The starting design was a 65-residue minibinder that lay against a bacterial acetylxylan esterase. All structures and binding outcomes described here came from computation, not measurement.

Target sequence: MKTILCYGDSNTYGLKSDLLTRYAREERWTGILQKSLGEDYYVIEEGLGGRTTVWDDPIEEYKNGKKYLLPCLDSHKPIDLVIVMLGTNDLKSRFSVTPFDISVSVENIVKTLLKSDAGIDFEPPKVLLVTPVPIHSVGNRELDQMLPNMEERSEMLAEYYQNIAENYHVEYLNPGKEIEVNDTDGIHYTLKGHQQMASVMEKKIREILL

Starting design: DDDDDDDDDALNEELKEAIKAYVPRHVSDDDDDDDAKSLYFRLAFMARQYGSTEKRRLIEYLEEN

Predicted complex (target, then binder):
Amino acid sequence: MKTILCYGDSNTYGLKSDLLTRYAREERWTGILQKSLGEDYYVIEEGLGGRTTVWDDPIEEYKNGKKYLLPCLDSHKPIDLVIVMLGTNDLKSRFSVTPFDISVSVENIVKTLLKSDAGIDFEPPKVLLVTPVPIHSVGNRELDQMLPNMEERSEMLAEYYQNIAENYHVEYLNPGKEIEVNDTDGIHYTLKGHQQMASVMEKKIREILL
Amino acid sequence: DDDDDDDDDALNEELKEAIKAYVPRHVSDDDDDDDAKSLYFRLAFMARQYGSTEKRRLIEYLEEN
Repeated sequence: MKTILCYGDSNTYGLKSDLLTRYAREERWTGILQKSLGEDYYVIEEGLGGRTTVWDDPIEEYKNGKKYLLPCLDSHKPIDLVIVMLGTNDLKSRFSVTPFDISVSVENIVKTLLKSDAGIDFEPPKVLLVTPVPIHSVGNRELDQMLPNMEERSEMLAEYYQNIAENYHVEYLNPGKEIEVNDTDGIHYTLKGHQQMASVMEKKIREILL
Repeated sequence: DDDDDDDDDALNEELKEAIKAYVPRHVSDDDDDDDAKSLYFRLAFMARQYGSTEKRRLIEYLEEN
């Protein structure tokens, strides 16, 4: 049985574009993925709405992805593959960071995973770095203030993430063009988007884990 | 556990509906679509920080006003 840890934010959690409710287990991509992979795989859901790479959030408390990472790994080890999809929440203006800063933060996450003993036989797990799907403005005043220049800044992450994956010899996925994002908030996937994400993830996981 | 997930989903669904009903009563007509989106976001964002007791109190407030 291959164990897969999905470490992400609200789109891994399965938050709907109403910002309050969650897609059912069979509707969100991690649950669809579990069903598609079957009993030879175990998909662990570790999505948290608002999770950042390494930044403490003084407003939405307990969102620092780096601070929870090692406890999370210890709780679930041994893990064959860790999938990291983070960075969207780092774009919030209150963190005052650039796409480059976010990339350095993601690099820190990847290095932490590669130094861990959370894989089989206390080796590091395999790592899949995923570029978050770009977000877009829908004319919401508070969201536009919270996520300034969100389209451009979210689109800039892909090249940085690809370079990190190459430099650290980890697996890489950019699902961007295939995933439908809900125009209600420009951030969270539609039901179809979750189905699409499950499909691209299944294909990539089977390539990585044979 | 599935039971715990169902309770949270039901509360958040009720909260969503309460906010959706509240917002039109508290913005002016049609020209304030931006104000409606703004008010919805502010209430939803605030509620995300709440535990279940505070969410229930918010629902009562929204329904009464």

The binder's first helix ran along the target loop from Asp18 to Thr21. Its second helix reached from that loop to target Ile59 and Glu60 and to the stretch from Val138 to Met146, mixing aromatic packing with salt bridges.

Y40E and A44L changed the second helix, where Tyr40 packed on target Asp18 and hydrogen-bonded to its backbone, and Ala44 lay against target Leu20. Predicted affinity fell steeply, and the starting design remained the working design. No reliable binding mode emerged. Glutamate may have repelled Asp18, or leucine may have been too bulky.

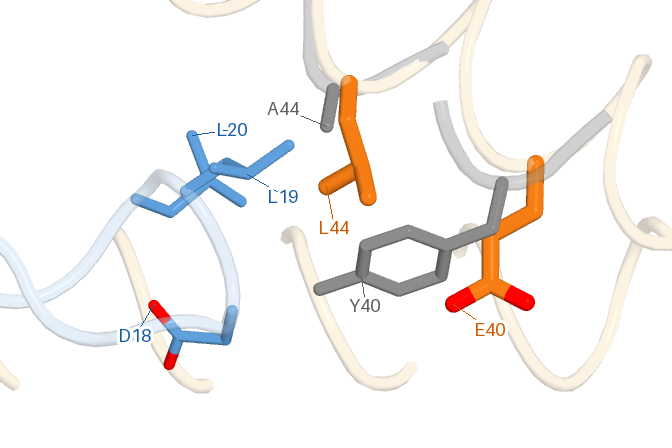
A44L and Y40E beside target Asp18, Leu19 and Leu20, with old side chains gray, new ones orange and target residues blue. Dashes in these pictures mark polar contacts in a single prediction; only those that persist from model to model count as bonds in the text.

F45Y and R48Q replaced a phenylalanine resting on target Ile59, Glu60 and Met146, and an arginine that held target Leu19 and paired with Glu60. The pair strengthened the modelled interaction, and this variant became the working design. Tyr45 still packed on Glu60 and Met146 while adding hydrogen bonds to target Glu60 and Arg94. Gln48 kept the bond to Leu19's backbone, and binder Asn12 gained packing on target Leu20. The new hydroxyl plausibly offset the lost salt bridge, though neither edit was tested alone.

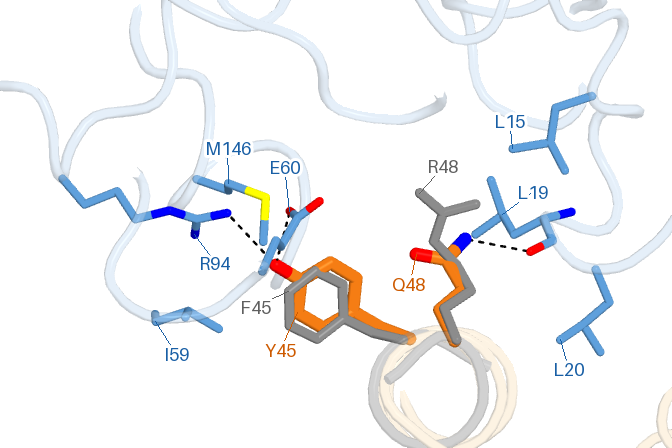
F45Y and R48Q among target Leu19, Ile59, Glu60, Arg94 and Met146.

D5Y, D35E and F41Y came together. Asp5 now paired with target Arg28, Asp35 paired with target Arg141, and Phe41 packed among target Leu19, Asn140, Glu142, Leu143 and Met146. Against the working design, predicted binding was judged equivalent, so the edits were not kept. Both salt bridges disappeared, while Tyr41 retained most of the packing, suggesting that those charge pairs were dispensable.

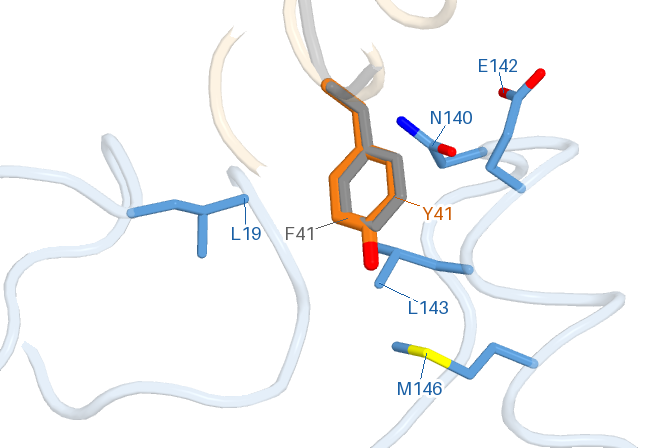
F41Y with target Leu19, Asn140, Glu142, Leu143 and Met146.

F41M and A44R altered that same phenylalanine and the alanine now touching target Leu19 and Leu20. For this variant, computed affinity declined sharply, and it was dropped. The binder had no dependable placement. A long, charged arginine probably fitted poorly against two leucines, although methionine could have contributed.

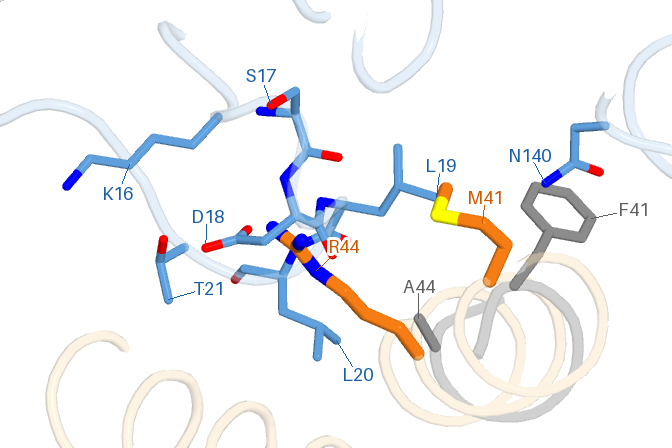
F41M and A44R, overlaid on the earlier pose, near target Leu19, Leu20 and Asn140.

In the variant with D9E, L15F and Q48S, Asp9 had grazed target Arg22, Leu15 had packed on target Leu20, and Gln48 had bonded to target Leu19's backbone. The edits weakened the predicted interaction and were discarded. Glu9 gained packing on target Thr21 and a bond to Arg22's backbone, but Phe15 only brushed Leu20 and Ser48 lost its hold. The loosened grip on the two leucines likely outweighed the gain.

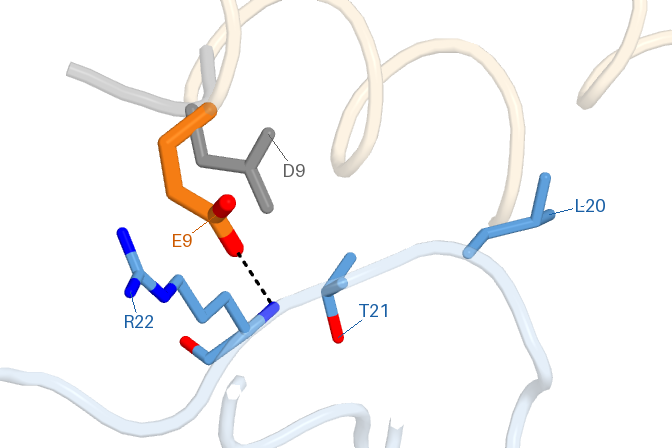
D9E beside target Leu20, Thr21 and Arg22.

D2E, E13L and F41V changed an aspartate with no lasting target contact, a glutamate skimming target Thr21, and the phenylalanine beside target Leu143. Modelled binding was judged level with the working design, which stood. Glu2 and Leu13 added nothing, while Val41 kept all its predecessor's partners except target Met146. A ring was apparently not essential there.

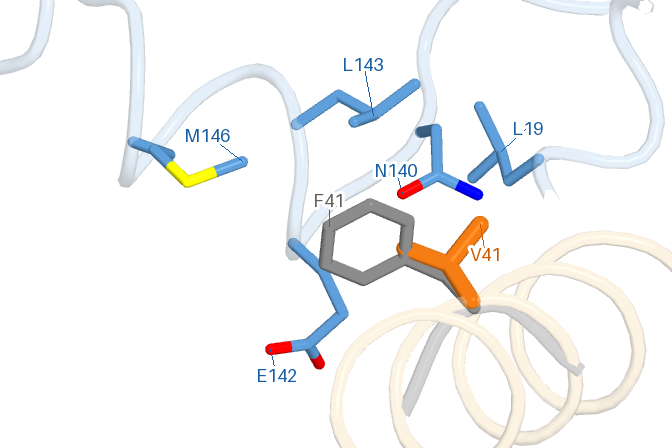
F41V with target Leu19, Asn140, Glu142, Leu143 and Met146.

R42Y, A44G and Y45A removed Arg42's salt bridge to target Glu142, Ala44's methyl against the target leucines, and Tyr45's reach to target Glu60, Arg94 and Met146. Expected affinity dropped heavily, and the variant was rejected. No convincing complex formed. Stripping away packing while putting a flexible glycine in the helix could explain this, but the effects were inseparable.

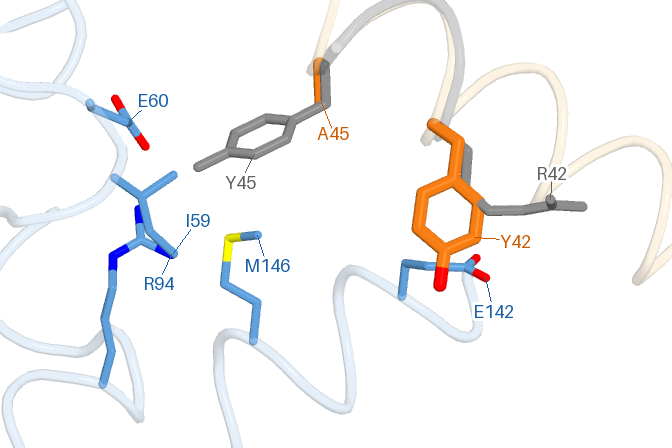
Y45A and R42Y, overlaid on the earlier pose, near target Glu60, Arg94, Glu142 and Met146.

D6L and D9M replaced two aspartates, the first free of the target and the second just reaching target Arg22. They left the predicted interaction essentially alone and were not adopted. Neither new side chain made a lasting contact, so greasiness alone seemed to offer nothing here.

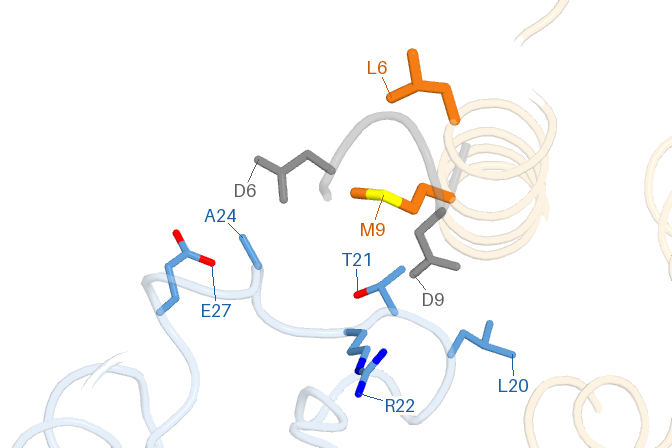
D9M and D6L near target Leu20, Thr21 and Arg22.

I19Y was paired with D35E. Ile19 lightly touched target Leu20, and Asp35 formed the salt bridge to target Arg141. Compared with the working design, computed binding was worse, and the edits were dropped. Tyr19 packed on Leu20, while Glu35 lost its partner. Since D35E had been tolerated in an earlier variant, the bulky tyrosine was suspect, though its contacts did not explain the decline.

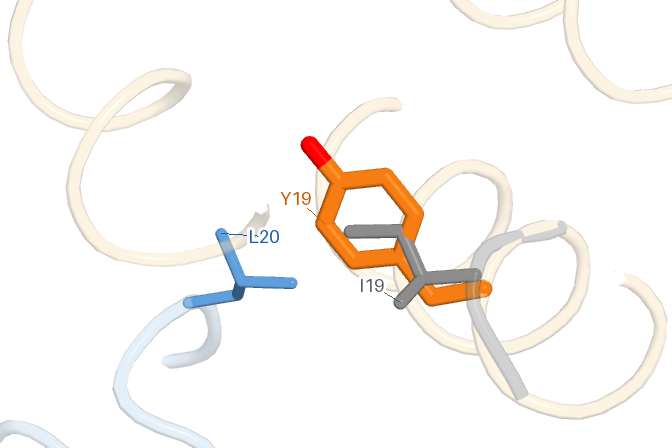
I19Y next to target Leu20.

A44L returned with Q48V, changing the alanine against target Leu19 and Leu20 and the glutamine bonded to Leu19's backbone. Predicted affinity fell a long way, and neither edit was kept. The binder found no trustworthy position. A repeat loss with Leu44 suggested crowding, although valine also could not supply glutamine's hydrogen bond.

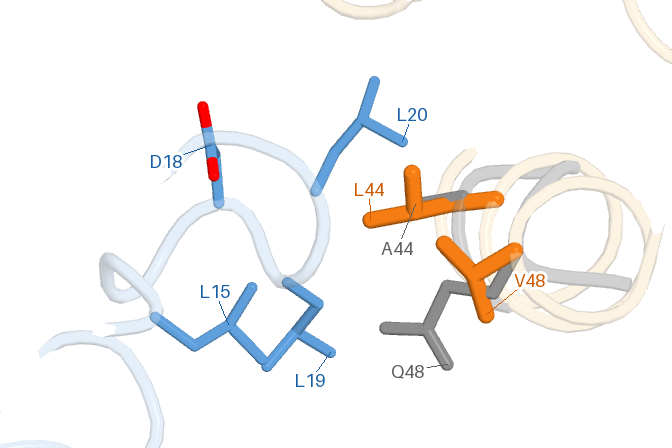
A44L and Q48V beside target Asp18, Leu19 and Leu20.

Y45L and Q48L removed the side chains that hydrogen-bonded to target Glu60, Arg94 and Leu19. They greatly weakened the modelled interaction and were set aside. Leu45 packed on target Leu19 and Met146, but Leu48 made only glancing contacts. Binder Phe41 traded target Glu142 and Met146 for Thr184 and Asp185, and binder Asp35 lost its salt bridge. Without those polar anchors, the helix seemed to have shifted.

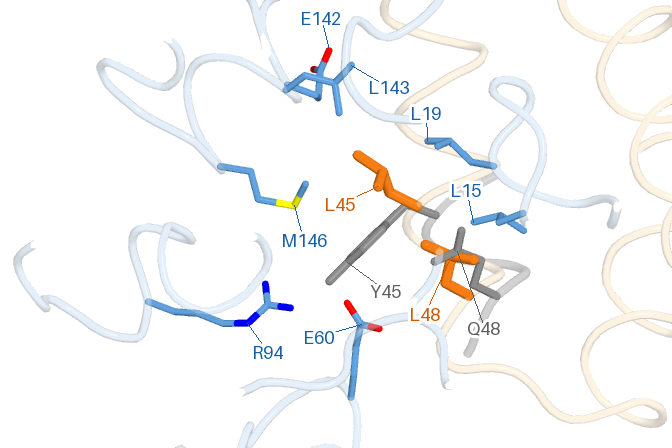
Y45L and Q48L among target Leu19, Glu60, Arg94 and Met146.

Q48M and Q49M replaced the glutamine bonded to target Leu19 and its neighbour, which skimmed target Ile59 and Glu60. Predicted binding was judged much the same, leaving the working design in place. Met48 packed on Leu19, and Met49 on Ile59 and Glu60. Packing by long, flexible side chains apparently made up for the hydrogen bond.

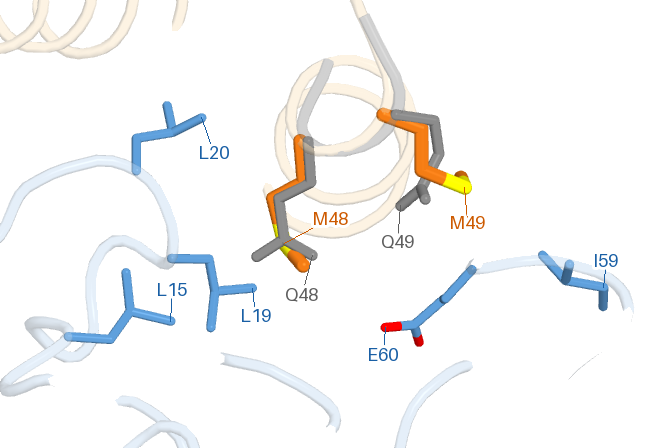
Q48M and Q49M near target Leu19, Ile59 and Glu60.

L15F, D34S and Y45R changed the leucine on target Leu20, an aspartate grazing target Gly139, and the tyrosine bridging target Glu60 and Arg94. Computed affinity declined severely, and the variant was discarded. Ser34 bonded to the backbone of target Gly139 and Arg141, but Phe15 lost contact and Arg45 sat near the like-charged Arg94. That repulsion and the lost packing were the likely costs.

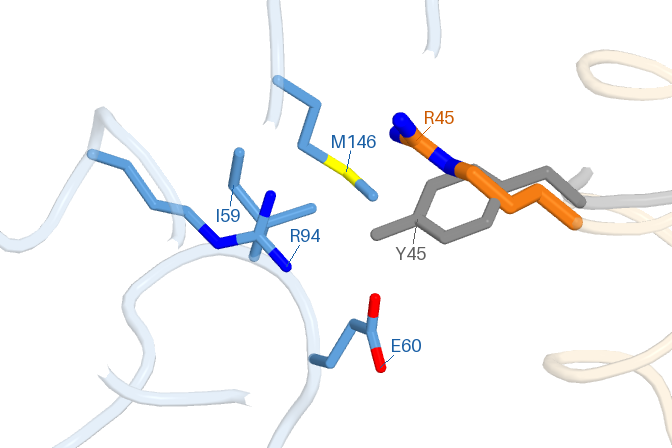
Y45R with target Ile59, Glu60, Arg94 and Met146.

L15D and R42K altered the leucine on target Leu20 and the arginine that packed and paired with target Glu142. They weakened the predicted interaction drastically and were not retained. No credible binding mode remained. Lysine preserved the charge, so placing aspartate against a leucine seemed the likelier cause, though this was unproven.

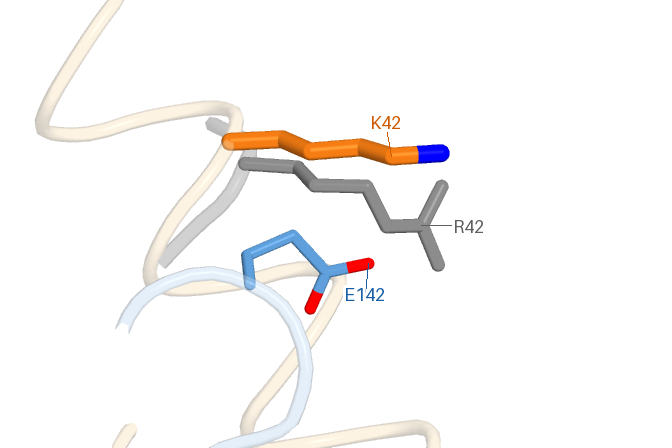
R42K beside target Glu142.

D9N, K16V and S38A changed three polar residues. Asp9 grazed target Arg22, Lys16 formed a salt bridge with target Asp18, and Ser38 hydrogen-bonded to target Arg141 and Glu142. Modelled binding was judged better, and this variant became the working design. Asn9 packed on target Thr21 and bonded to Arg22's backbone, Val16 packed on target Asp18 and Leu20, and Ala38 rested on Arg141. Close packing may have been worth more than the polar pairings it replaced. No edit could be credited alone, especially as Glu9 had made the same contacts as Asn9 in a losing variant.

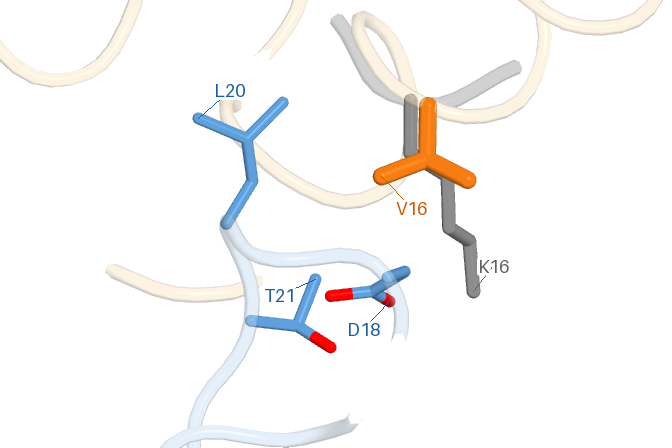
K16V against target Asp18, Leu20 and Thr21.

D5E, H26Q and Q49S involved two residues that by then had no stable target contact and a glutamine brushing target Ile59 and Glu60. Expected affinity held steady, and the edits were not kept. None of the replacements engaged the target, consistent with peripheral positions.

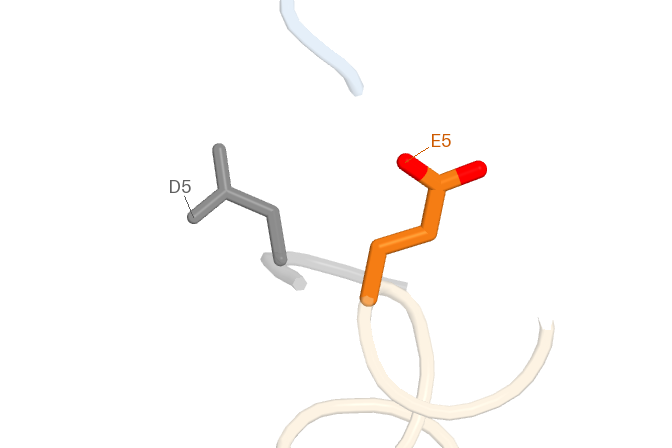
D5E with the old binder overlaid on the new pose and no target residue near enough to draw.

N9H, N12W and K37Y replaced three residues that bonded to target backbone: Asn9 at Arg22, Asn12 at Leu20, and Lys37 at Val138 and Asn140. The predicted interaction became far weaker, and the variant was rejected. The binder could not be placed reliably. Rings probably could not reproduce these close polar contacts.

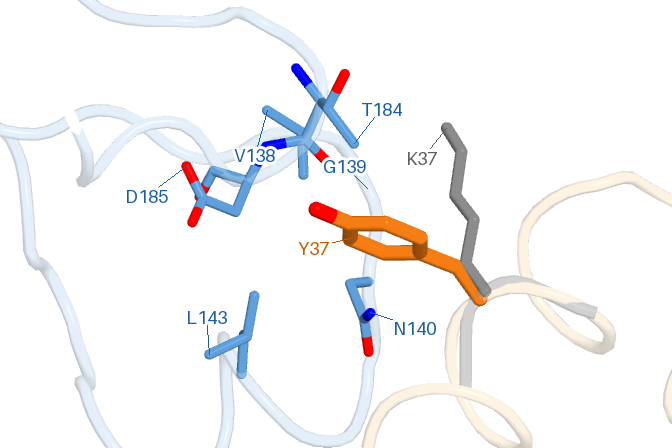
K37Y, overlaid on the earlier pose, near target Val138, Gly139 and Asn140.

N9R, K37R and F41I changed the asparagine on target Thr21 and Arg22, the lysine on target Val138 and Asn140, and the phenylalanine beside target Leu143. Computed binding was judged much worse, so the working design stood. Arg9 lost contact, Arg37 kept only the Val138 bond, and Ile41 lost target Glu142 and Met146. Binder Ala38 and Arg42 also lost packing. Since valine had been tolerated at 41, the cause was probably cumulative loosening.

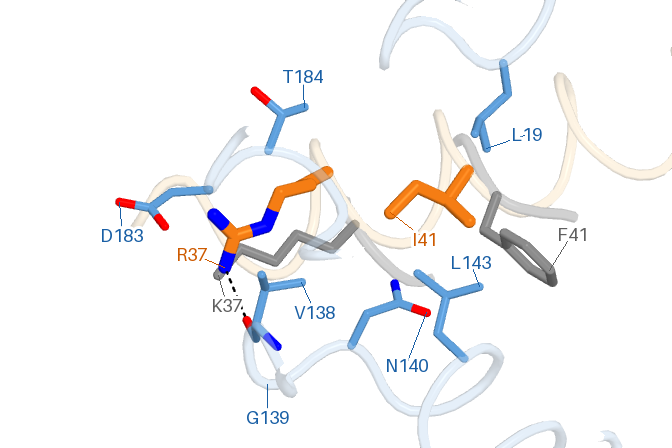
F41I and K37R near target Leu19, Val138, Asn140 and Leu143.

The best design overall carried D9N, K16V, S38A, F45Y and R48Q, with a confidently modelled interface and better predicted binding than the start.

Final design: DDDDDDDDNALNEELVEAIKAYVPRHVSDDDDDDDAKALYFRLAYMAQQYGSTEKRRLIEYLEEN

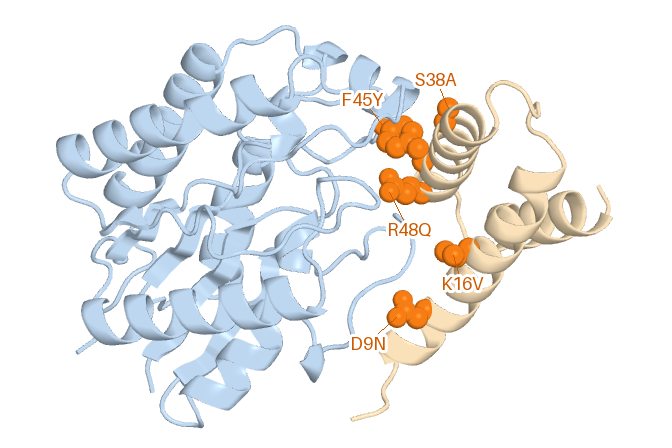
The final complex, with the target pale blue, the binder pale orange and side chains that differ from the start as orange spheres.

The predictions favored a close fit around target Leu19 and Leu20, supplied by binder Leu15, Val16 and Ala44, with Tyr40 on target Asp18. They favored tyrosine at 45, whose ring covered target Met146 while its hydroxyl reached Glu60 and Arg94, and a long side chain such as glutamine or methionine at 48. Position 41 suited phenylalanine, with tyrosine or valine tolerated. The best design also used binder Asn9, Asn12 and Lys37 to hold target backbone, with Ala38 on target Arg141 and Arg42 on target Glu142. Several salt bridges appeared expendable, and edits at binder positions 2, 5, 6 and 26 offered nothing. Although every edit was tested in combination, the predictions argued against replacing Ala44 or Leu15, losing the ring at 45 or putting positive charge there, and placing rings at positions 9, 12 and 37 together.